The target is cell shape determination protein CcmA.

Target sequence: MKSESDLKIEKLLKKGVKIPNPESIEIGPEVDTNRISGDGVVIYSGCKIFGRSMLILQGSILGYEGPVTIESCQIGPHVELKGGFFRNAVFLKKSSMGSGANVREGTILEEESSGRPPRL

Starting nanobody, numbered sequentially along the chain: QVQLQESGGGLVQAGDSLRLSCTTSGSTSGITLIGWFRQAPGEEREFGASILDDGNTNYADSVKGRFTISRDNAKNTVYLQMNSLKAEDTAVYYCAALVLVDSDRGNYDLYWGQGTQVTVSS

Predicted starting complex, target first:
């Protein structure tokens, strides 16, 4: 019998989410897979995704440099979270956070192309 | 498609309060998040506050504790209550709606209102 997390992972894979190591990730029971885009989203090893308010939009990449744990975040299009912990945060289009970042209740503004850090 | 109309802006004194309204119309199904952003002259547009369809809210640090976002679904309206206004809050305030536009791929677009001016004088 498959866990609820395993069933959600299967749904994400079927809609086109790239998950290189599906056995290594966890999807919490309150996460609505309809709010995770299948277009260009990549979830790397060890990521954990929780909370009913979770939203992951197209082109976003989680955990390339290390595991990401997120809870109740709204992840805009083409956001890159390279590793770390984020809770109750809003990441606007094209923003990026380096590995090891920890954000609780915060807002990351739309990233500007020249590598300027997002403003809160 | 969805249309957004801001209202409630104006000229006030520092320390005053204002309430902005964002009324949505047209194709309002699929709205997942409504947010308030602001843009001061010569500056980039900044996030202020947001509210999801499940009621979860988020605020920029610069406004946390002074601004409150709320929703009245019966009126298709999201409010931004702005208290203890400061001169640095002077900006054009925009509402935006994040709308699911492709349920098969899970793609969203962001739609903007035309903006309402808030001017805070000392």
């Amino acid at each position: 019998m498959k866990s609820e997390s395993d069933l959600k992972i299967e749904k994400l894979l079927k809609k086109g989410v790239k998950i290189p190591n599906p056995e290594s990730i966890e999807i919490g029971p309150e996460v609505d897979t309809n709010r995770i885009s299948g277009d260009g989203v990549v979830i790397y090893s060890g990521c954990k995704i929780f909370g009913r308010s979770m939203l992951i939009l197209q082109g976003s990449i989680l955990g390339y440099e290390g595991p990401v744990t997120i809870e109740s975040c709204q992840i805009g299009p083409h956001v890159e979270l390279k590793g770390g912990f984020f809770r109750n945060a809003v990441f606007l289009k094209k923003s990026s956070m380096g590995s090891g970042a920890n954000v609780r209740e915060g807002t990351i503004l739309e990233e500007e192309s020249s590598g300027r850090p997002p403003r809160l | 498609q969805v249309q957004l109309q801001e209202s409630g802006g104006g000229l006030v004194q520092a320390g005053d309060s204002l309430r902005l309204s964002c009324t949505t119309s047209g194709s309002t199904s699929g709205i997942t998040l409504i947010g308030w952003f602001r843009q001061a002259p010569g500056e980039e547009r900044e996030f202020g506050a947001s509210i999801l369809d499940d009621g979860n809210t988020n605020y920029a640090d610069s406004v946390k504790g002074r601004f409150t976002i709320s929703r009245d679904n019966a009126k298709n309206t999201v409010y931004l209550q702005m208290n203890s206004l400061k001169a640095e809050d002077t900006a054009v305030y925009y509402c935006a709606a994040l709308v699911l536009v492709d349920s098969d791929r899970g793609n969203y677009d962001l739609y903007w209102g035309q903006g309402t001016q808030v001017t805070v004088s000392s």

All structures and binding effects here are computed, not measured, and may be mistaken.

## Design 1: positions 30, 106 and 108

With Gly30Asn, Gly106Leu and Tyr108His, the predicted interface becomes much stronger. In the binder's CDR3, Gly106 offers only a backbone hydrogen bond to target Ser37, whereas leucine lies against target Arg35, Ile36, Ser37 and Leu57. His108 keeps the tyrosine's contact with target Leu57 and backbone hydrogen bond to Gln58, but leaves Leu55. Position 30, in CDR1, makes no steady contact.

The binder shifts, bringing its Leu98 and Leu110 against target Leu92 and Lys93, respectively, and giving up hydrogen bonds to target Gly38 and Ser37. Added nonpolar burial plausibly outweighs those losses, though no mutation is isolated. All three enter the baseline.

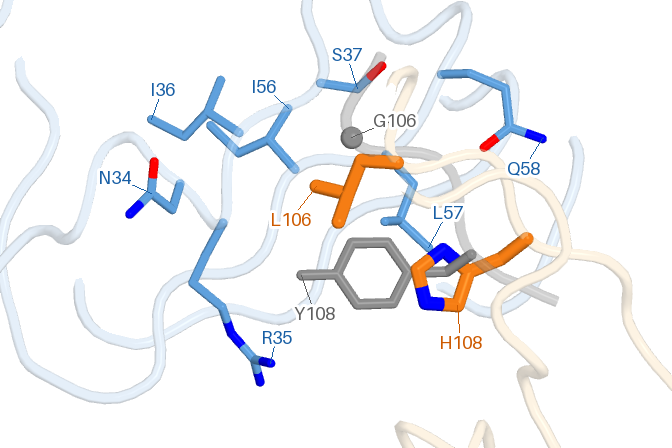
Gly106Leu and Tyr108His near target Arg35, Ile36, Ser37, Leu57 and Gln58, with old side chains gray, new ones orange and target residues blue. Each close-up shows one of several predicted models, with close polar atoms joined by dashes; the discussion ignores those that don't recur across predictions.

## Design 2: position 107

Introducing Asn107His leaves predicted binding essentially intact. Both CDR3 side chains hydrogen-bond to target Asp39 and touch Gln58, so histidine appears to fill the same polar role. Its extra packing against Asp39, in a shifted pose, brings no evident benefit, and Asn107 stays.

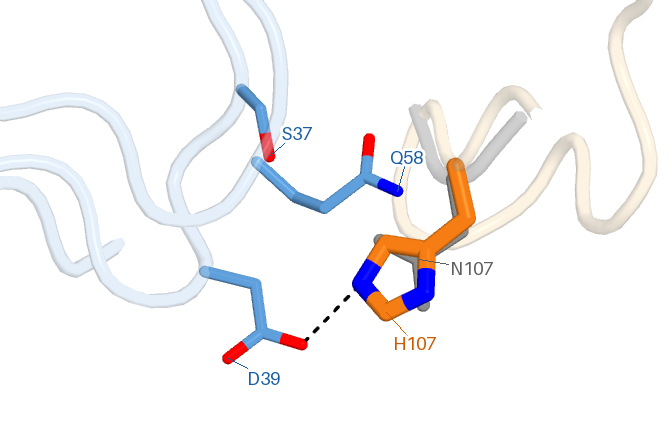
Asn107His beside target Asp39 and Gln58.

## Design 3: position 110

Predicted binding for the Leu110Lys variant is far weaker than for the baseline. The CDR3 leucine rests against target Leu92 and Lys93, while lysine retains only Leu92. A positive charge probably suits neither the hydrophobic leucine nor the like-charged Lys93. Leu110 is retained.

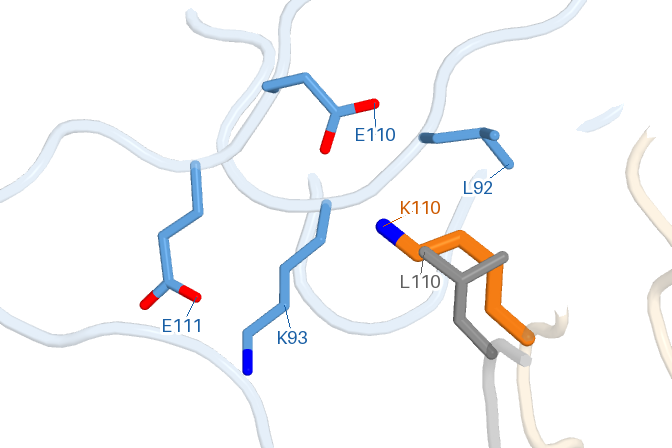
Leu110Lys beside target Leu92 and Lys93.

## Design 4: positions 52, 58 and 96

Against the baseline, Leu52Tyr, Asn58Asp and Ala96Leu likely lose heavily on binding. In the baseline, CDR2 Leu52 meets target Ser53 and Gln74, CDR2 Asn58 meets target Asn88, and CDR3 Ala96 grazes target Leu92. The variant cannot be placed reliably, so its contacts are unknown. Crowding or the new charge could be responsible, and the mutations are dropped.

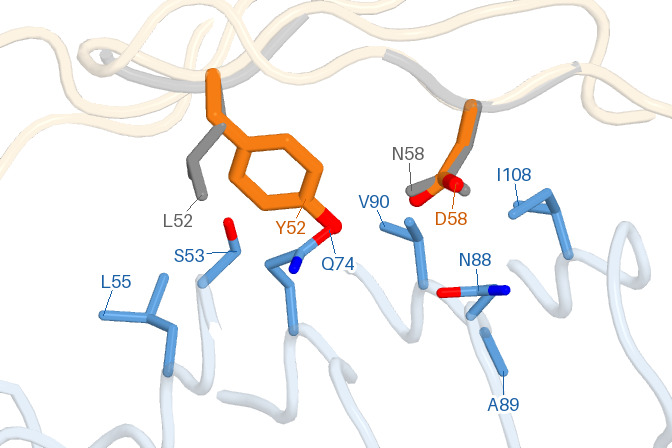
Leu52Tyr and Asn58Asp laid onto the baseline pose, near target Ser53, Gln74 and Asn88.

## Design 5: position 108

His108Val is predicted to loosen the binder's hold greatly. Valine preserves the contact with target Leu57 and the backbone hydrogen bond to Gln58, and adds Pro77, so local contacts do not explain the loss. The pose shifts, placing binder Asp61 unfavorably near target Glu105, although binder Lys64 forms a salt bridge with that glutamate. A flat ring may seat CDR3 better than a branched side chain. His108 remains.

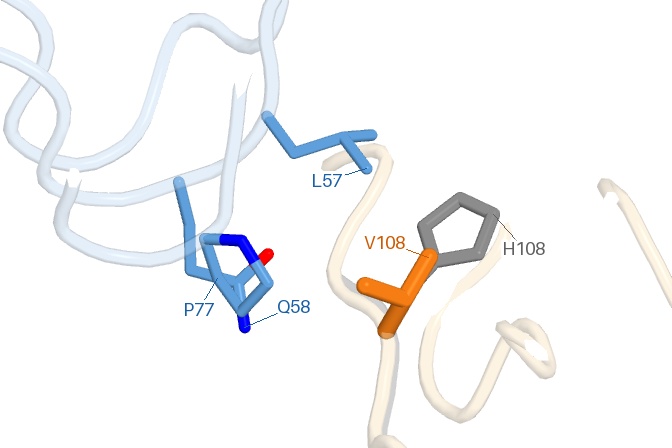
His108Val near target Leu57, Gln58 and Pro77.

## Design 6: positions 53 and 106

With Asp53Trp and Leu106Thr, the modelled interface becomes much weaker. In CDR2, tryptophan replaces a salt bridge to target Arg35 with packing against Arg35 and Ser53. The smaller, polar Thr106 hydrogen-bonds to the backbone of target Asn34 but no longer reaches Leu57. As the binder moves, its Leu98 and Leu110 lose target Leu92 and Lys93, respectively. Reduced nonpolar contact is a plausible cause, and neither mutation is kept.

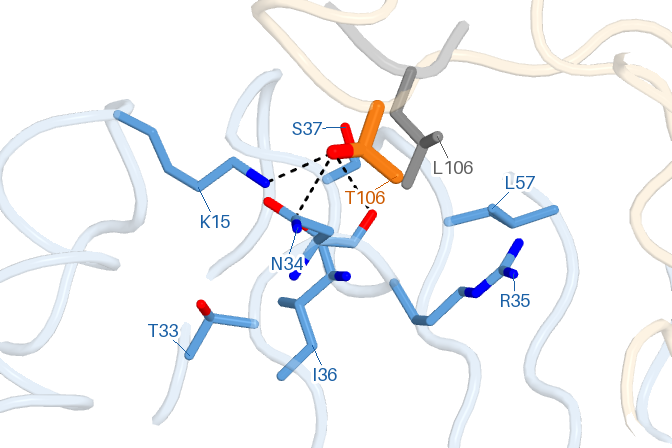
Leu106Thr near target Asn34, Arg35, Ile36, Ser37 and Leu57.

## Design 7: positions 59 and 105

Introducing Tyr59Gln and Arg105Leu leaves predicted binding about unchanged. CDR2 position 59 has no steady contact in either form. In CDR3, Leu105 keeps the backbone hydrogen bond to target Ser37 and touches Asp39 without the arginine's salt bridge. That bridge seems dispensable, although new packing by framework Phe37 and Phe47 in the shifted pose may compensate. The baseline stands.

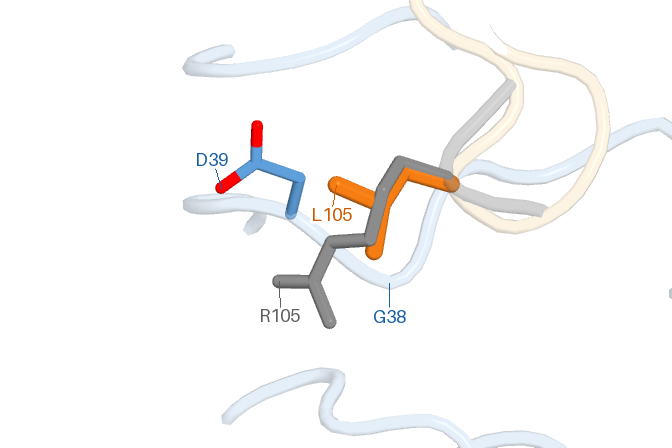
Arg105Leu beside target Gly38 and Asp39.

## Design 8: positions 96 and 105

Computed binding for the Ala96Ser and Arg105Ile variant falls far below the baseline. Ile105 makes the same contacts as the leucine in design 7, so the missing salt bridge is unlikely to be the whole cause. Ser96 gives up a faint contact with target Leu92. The pose shifts, binder Leu98 and Leu110 again lose target Leu92 and Lys93, and binder Asn107 moves its hydrogen bond from target Asp39 to Gln58. Either the polar serine or the β-branched isoleucine might disturb CDR3, and both are discarded.

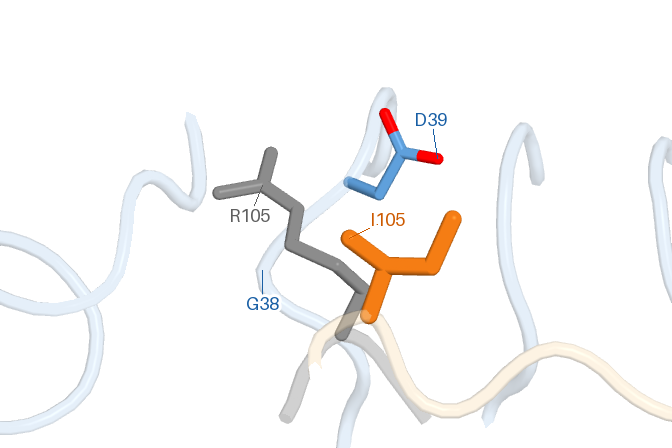
Arg105Ile beside target Gly38 and Asp39.

## Design 9: positions 33, 105 and 107

Against the baseline, Leu33Phe, Arg105Leu and Asn107Ser likely lose on binding by a wide margin. In CDR1, Phe33 contacts target Gln74 and Val90 as leucine does. Leu105 forfeits the salt bridge to target Asp39, and the short Ser107 only brushes Asp39 and Gln58. Because Leu105 is tolerated in design 7, the likelier causes are losing both polar links to Asp39 together or the bulk of Phe33 in the shifted pose. None is adopted.

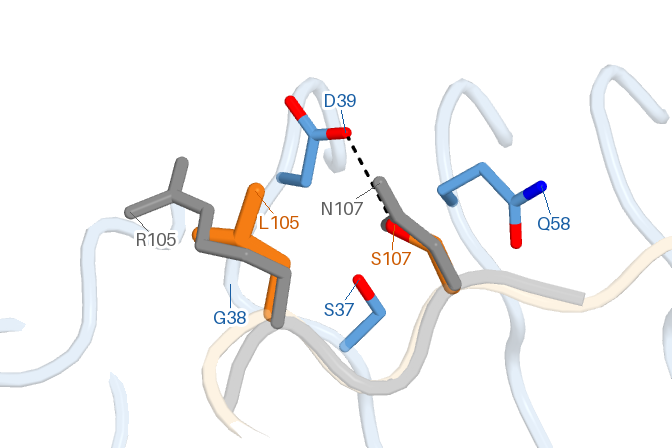
Arg105Leu and Asn107Ser near target Ser37, Asp39 and Gln58.

## Design 10: positions 106 and 108

Leu106Val and His108Arg are expected to make the binder's hold far looser. No dependable binding arrangement emerges for this variant. Both original residues cover target Leu57, which a shorter valine and a charged, flexible arginine may do poorly. The baseline is unchanged.

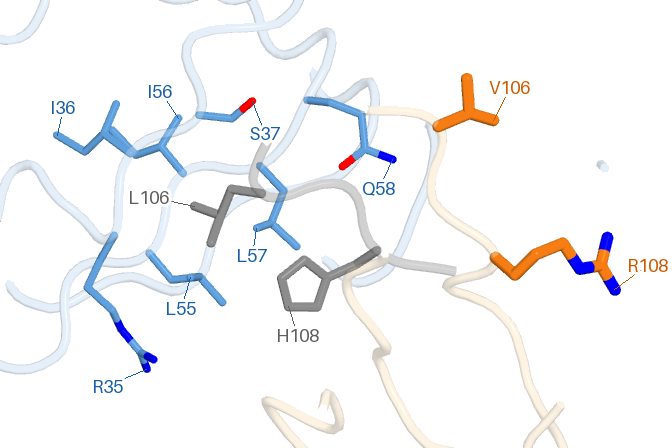
Leu106Val and His108Arg laid onto the baseline pose, near target Arg35, Ser37, Leu57 and Gln58.

## Design 11: position 57

With Thr57Ile, the predicted interface becomes stronger. Neither side chain at this CDR2 position contacts the target steadily, so direct contacts do not explain the gain. The pose shifts, and isoleucine may act indirectly through neighboring binder residues such as Asn58. Ile57 joins the baseline.

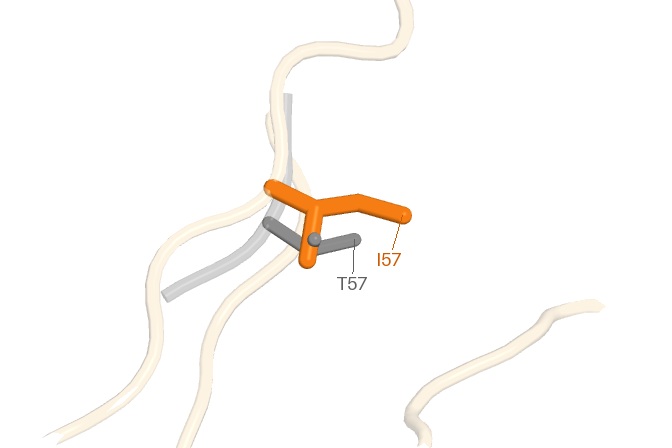
Thr57Ile, with no target residue close enough to be drawn.

## Design 12: positions 52, 106 and 111

Introducing Leu52Ala, Leu106Tyr and Tyr111Phe lowers predicted binding. Ala52 leaves target Ser53 and only skims Arg35 and Gln74, while binder Asn58 loses a hydrogen bond to target Gln74. Tyr106 exchanges target Ile36 for Leu55, and CDR3 position 111 makes no steady contact before or after. Thinner CDR2 packing or a poorer fit of the tyrosine ring could account for the decline. The mutations are not kept.

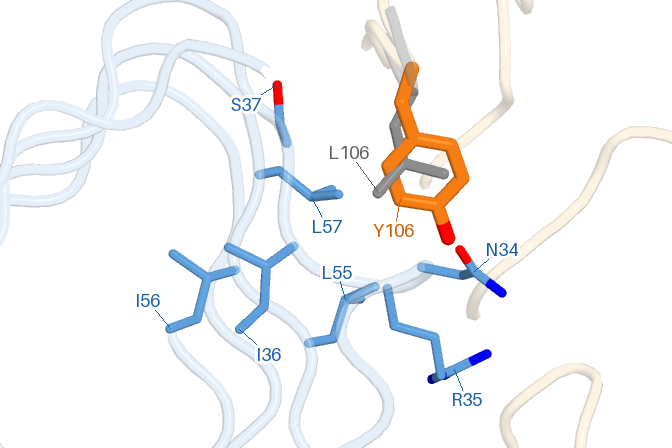
Leu106Tyr near target Arg35, Ile36, Ser37, Leu55 and Leu57.

## Design 13: position 107

Predicted binding for Asn107His, now alongside Ile57, is level with the baseline. Histidine again preserves the hydrogen bond to target Asp39 and the contact with Gln58, suggesting that the two polar side chains are interchangeable here. Asn107 stays.

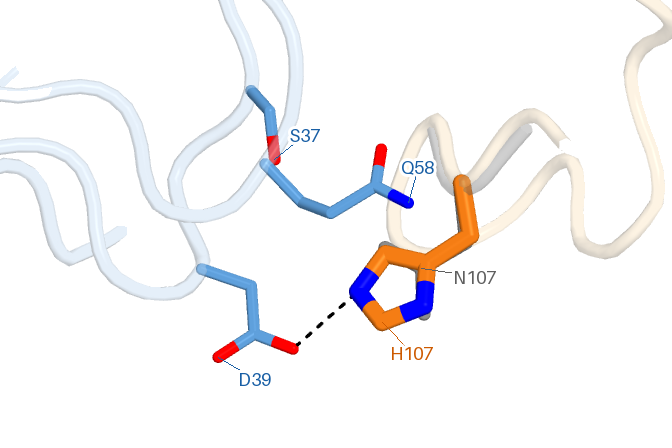
Asn107His near target Ser37, Asp39 and Gln58.

## Design 14: positions 52, 53 and 58

Against the baseline, Leu52Asn, Asp53Gln and Asn58Ser likely lose a great deal of binding. Together they replace the leucine lying against target Ser53 and Gln74, the acid paired with target Arg35, and the asparagine that hydrogen-bonds to target Gln74 and touches Val90. The variant's placement is too uncertain to assign contacts. CDR2 probably loses too much support at once, and all three are set aside.

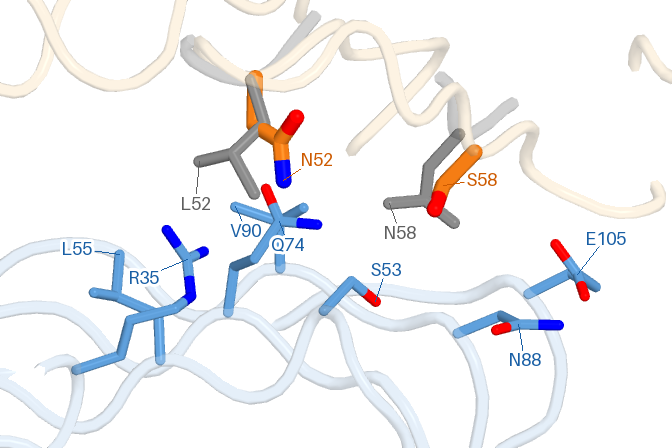
Leu52Asn and Asn58Ser near target Ser53, Gln74 and Val90.

## Design 15: positions 54 and 105

Asp54Pro and Arg105Ser are predicted to loosen the binder's hold. In CDR2, proline cannot make the aspartate's hydrogen bond to target Ser53 and has only marginal contact with Arg35. Ser105 keeps the backbone hydrogen bond to target Ser37 but no longer lies against Asp39. Either loss may matter, as may proline's rigid backbone. The baseline stands.

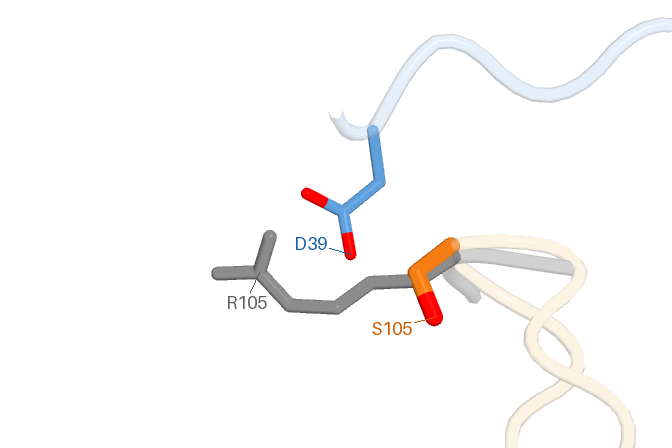
Arg105Ser near target Asp39.

## Design 16: positions 53 and 110

With Asp53Phe and Leu110Val, the modelled interface becomes stronger. Phe53 trades the salt bridge for packing against target Arg35, and binder Asp54 takes over the bridge, releasing target Ser53. Val110 keeps target Leu92, exchanges Lys93 for Pro77, and forms a backbone-to-backbone hydrogen bond with Met97, consistent with valine's preference for extended conformations.

In the shifted pose, framework Phe37 and Phe47 gain target Val90 and Ala89, respectively, while binder Thr32 leaves target Leu55. Broader hydrophobic contact with Arg35 still paired may explain the gain, but the mutations' contributions cannot be separated. Both enter the baseline.

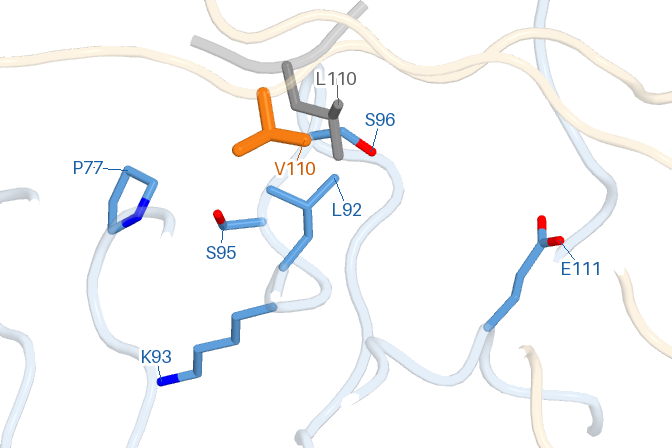
Leu110Val near target Pro77, Leu92 and Lys93.

## Design 17: position 107

Introducing Asn107Lys leaves expected binding much as it is. In this baseline, asparagine contacts only target Gln58, and lysine does the same without forming a salt bridge to Asp39. The binder shifts and its Arg45 and Trp112 reach target Lys94, with no apparent net benefit. Asn107 is retained.

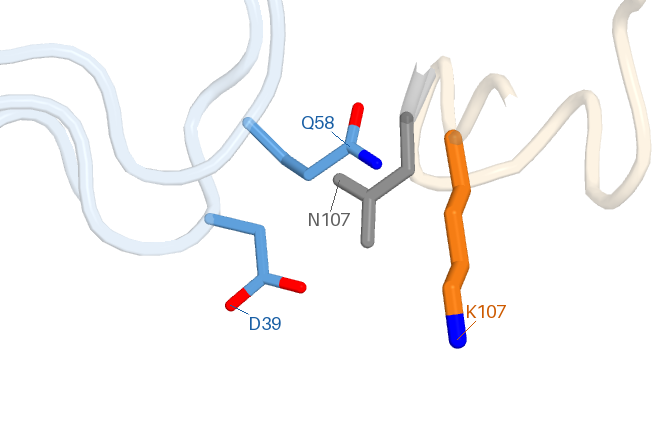
Asn107Lys near target Asp39 and Gln58.

## Design 18: positions 33, 56 and 106

Predicted binding for the Leu33Ile, Asn56Gln and Leu106Tyr variant is far weaker than for the baseline. Ile33 keeps target Gln74 but loses Val90. In CDR2, the longer Gln56 loses the hydrogen bond to target Ser53, and Tyr106 exchanges target Ile36 and Ser37 for Leu55. As the pose shifts, binder Asn58 separates from target Ser72 and Asn88, and binder Phe47 from target Ala89. A new salt bridge between binder Asp109 and target Lys93 apparently cannot offset these losses, and the mutations are dropped.

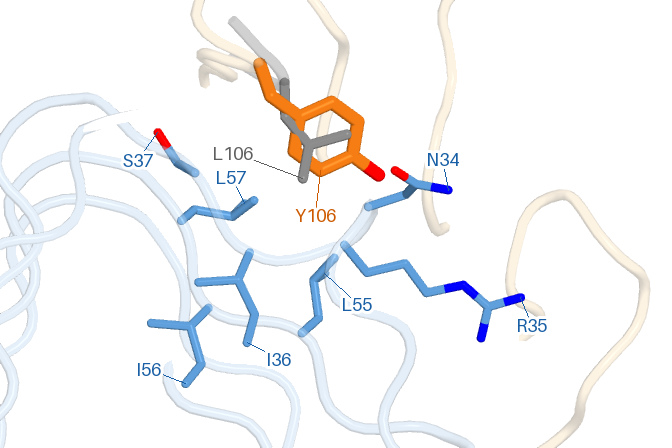
Leu106Tyr near target Arg35, Ile36, Ser37, Leu55 and Leu57.

## Overall result

Design 16 is the best overall, with a confidently modelled interface and predicted binding far stronger than the starting nanobody's. It carries Gly30Asn, Asp53Phe, Thr57Ile, Gly106Leu, Tyr108His and Leu110Val.

Final sequence: QVQLQESGGGLVQAGDSLRLSCTTSGSTSNITLIGWFRQAPGEEREFGASILFDGNINYADSVKGRFTISRDNAKNTVYLQMNSLKAEDTAVYYCAALVLVDSDRLNHDVYWGQGTQVTVSS

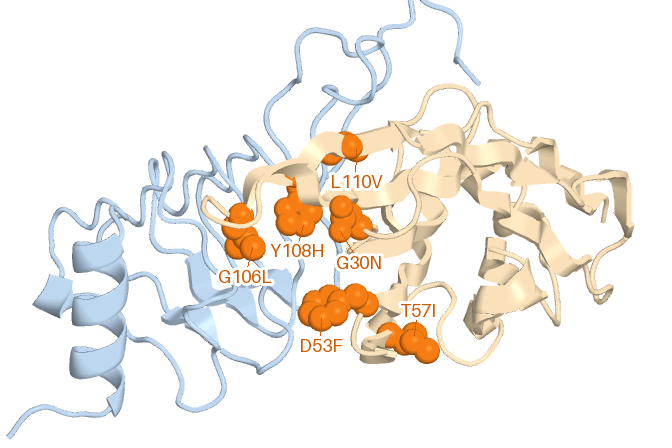
The final complex, with the target pale blue, the binder pale orange and side chains that differ from the start as orange spheres.

## What the predictions favor

The predictions favor hydrophobic coverage of target Leu57, Val90 and Leu92, bordered by polar contacts. In the binder's CDR3, this means leucine at 106 spanning target Arg35 to Ser37 and Leu57, histidine at 108 beside target Leu57 and Gln58, and an aliphatic residue at 110 against target Leu92. Binder Leu33, Phe37, Phe47 and Leu98 complete the nonpolar surface.

In CDR2, the favored arrangement has Phe53 and acidic Asp54 at target Arg35, Leu52 and Asn56 at target Ser53, and Asn58 hydrogen-bonding to target Ser72 and Gln74. Isoleucine is preferred to threonine at binder position 57 despite making no steady contact. There is more latitude in CDR3 near target Asp39, where position 107 accepts asparagine, histidine or lysine, and position 105 tolerates leucine in one combination.

The clearest mutations to avoid in the binder are lysine at 110 and valine at 108, each predicted to be very costly alone. Replacing Leu52, Asn58 or Leu106, or removing both polar links to target Asp39 at once, also accompanies weaker predicted binding, although that evidence comes only from combined mutations.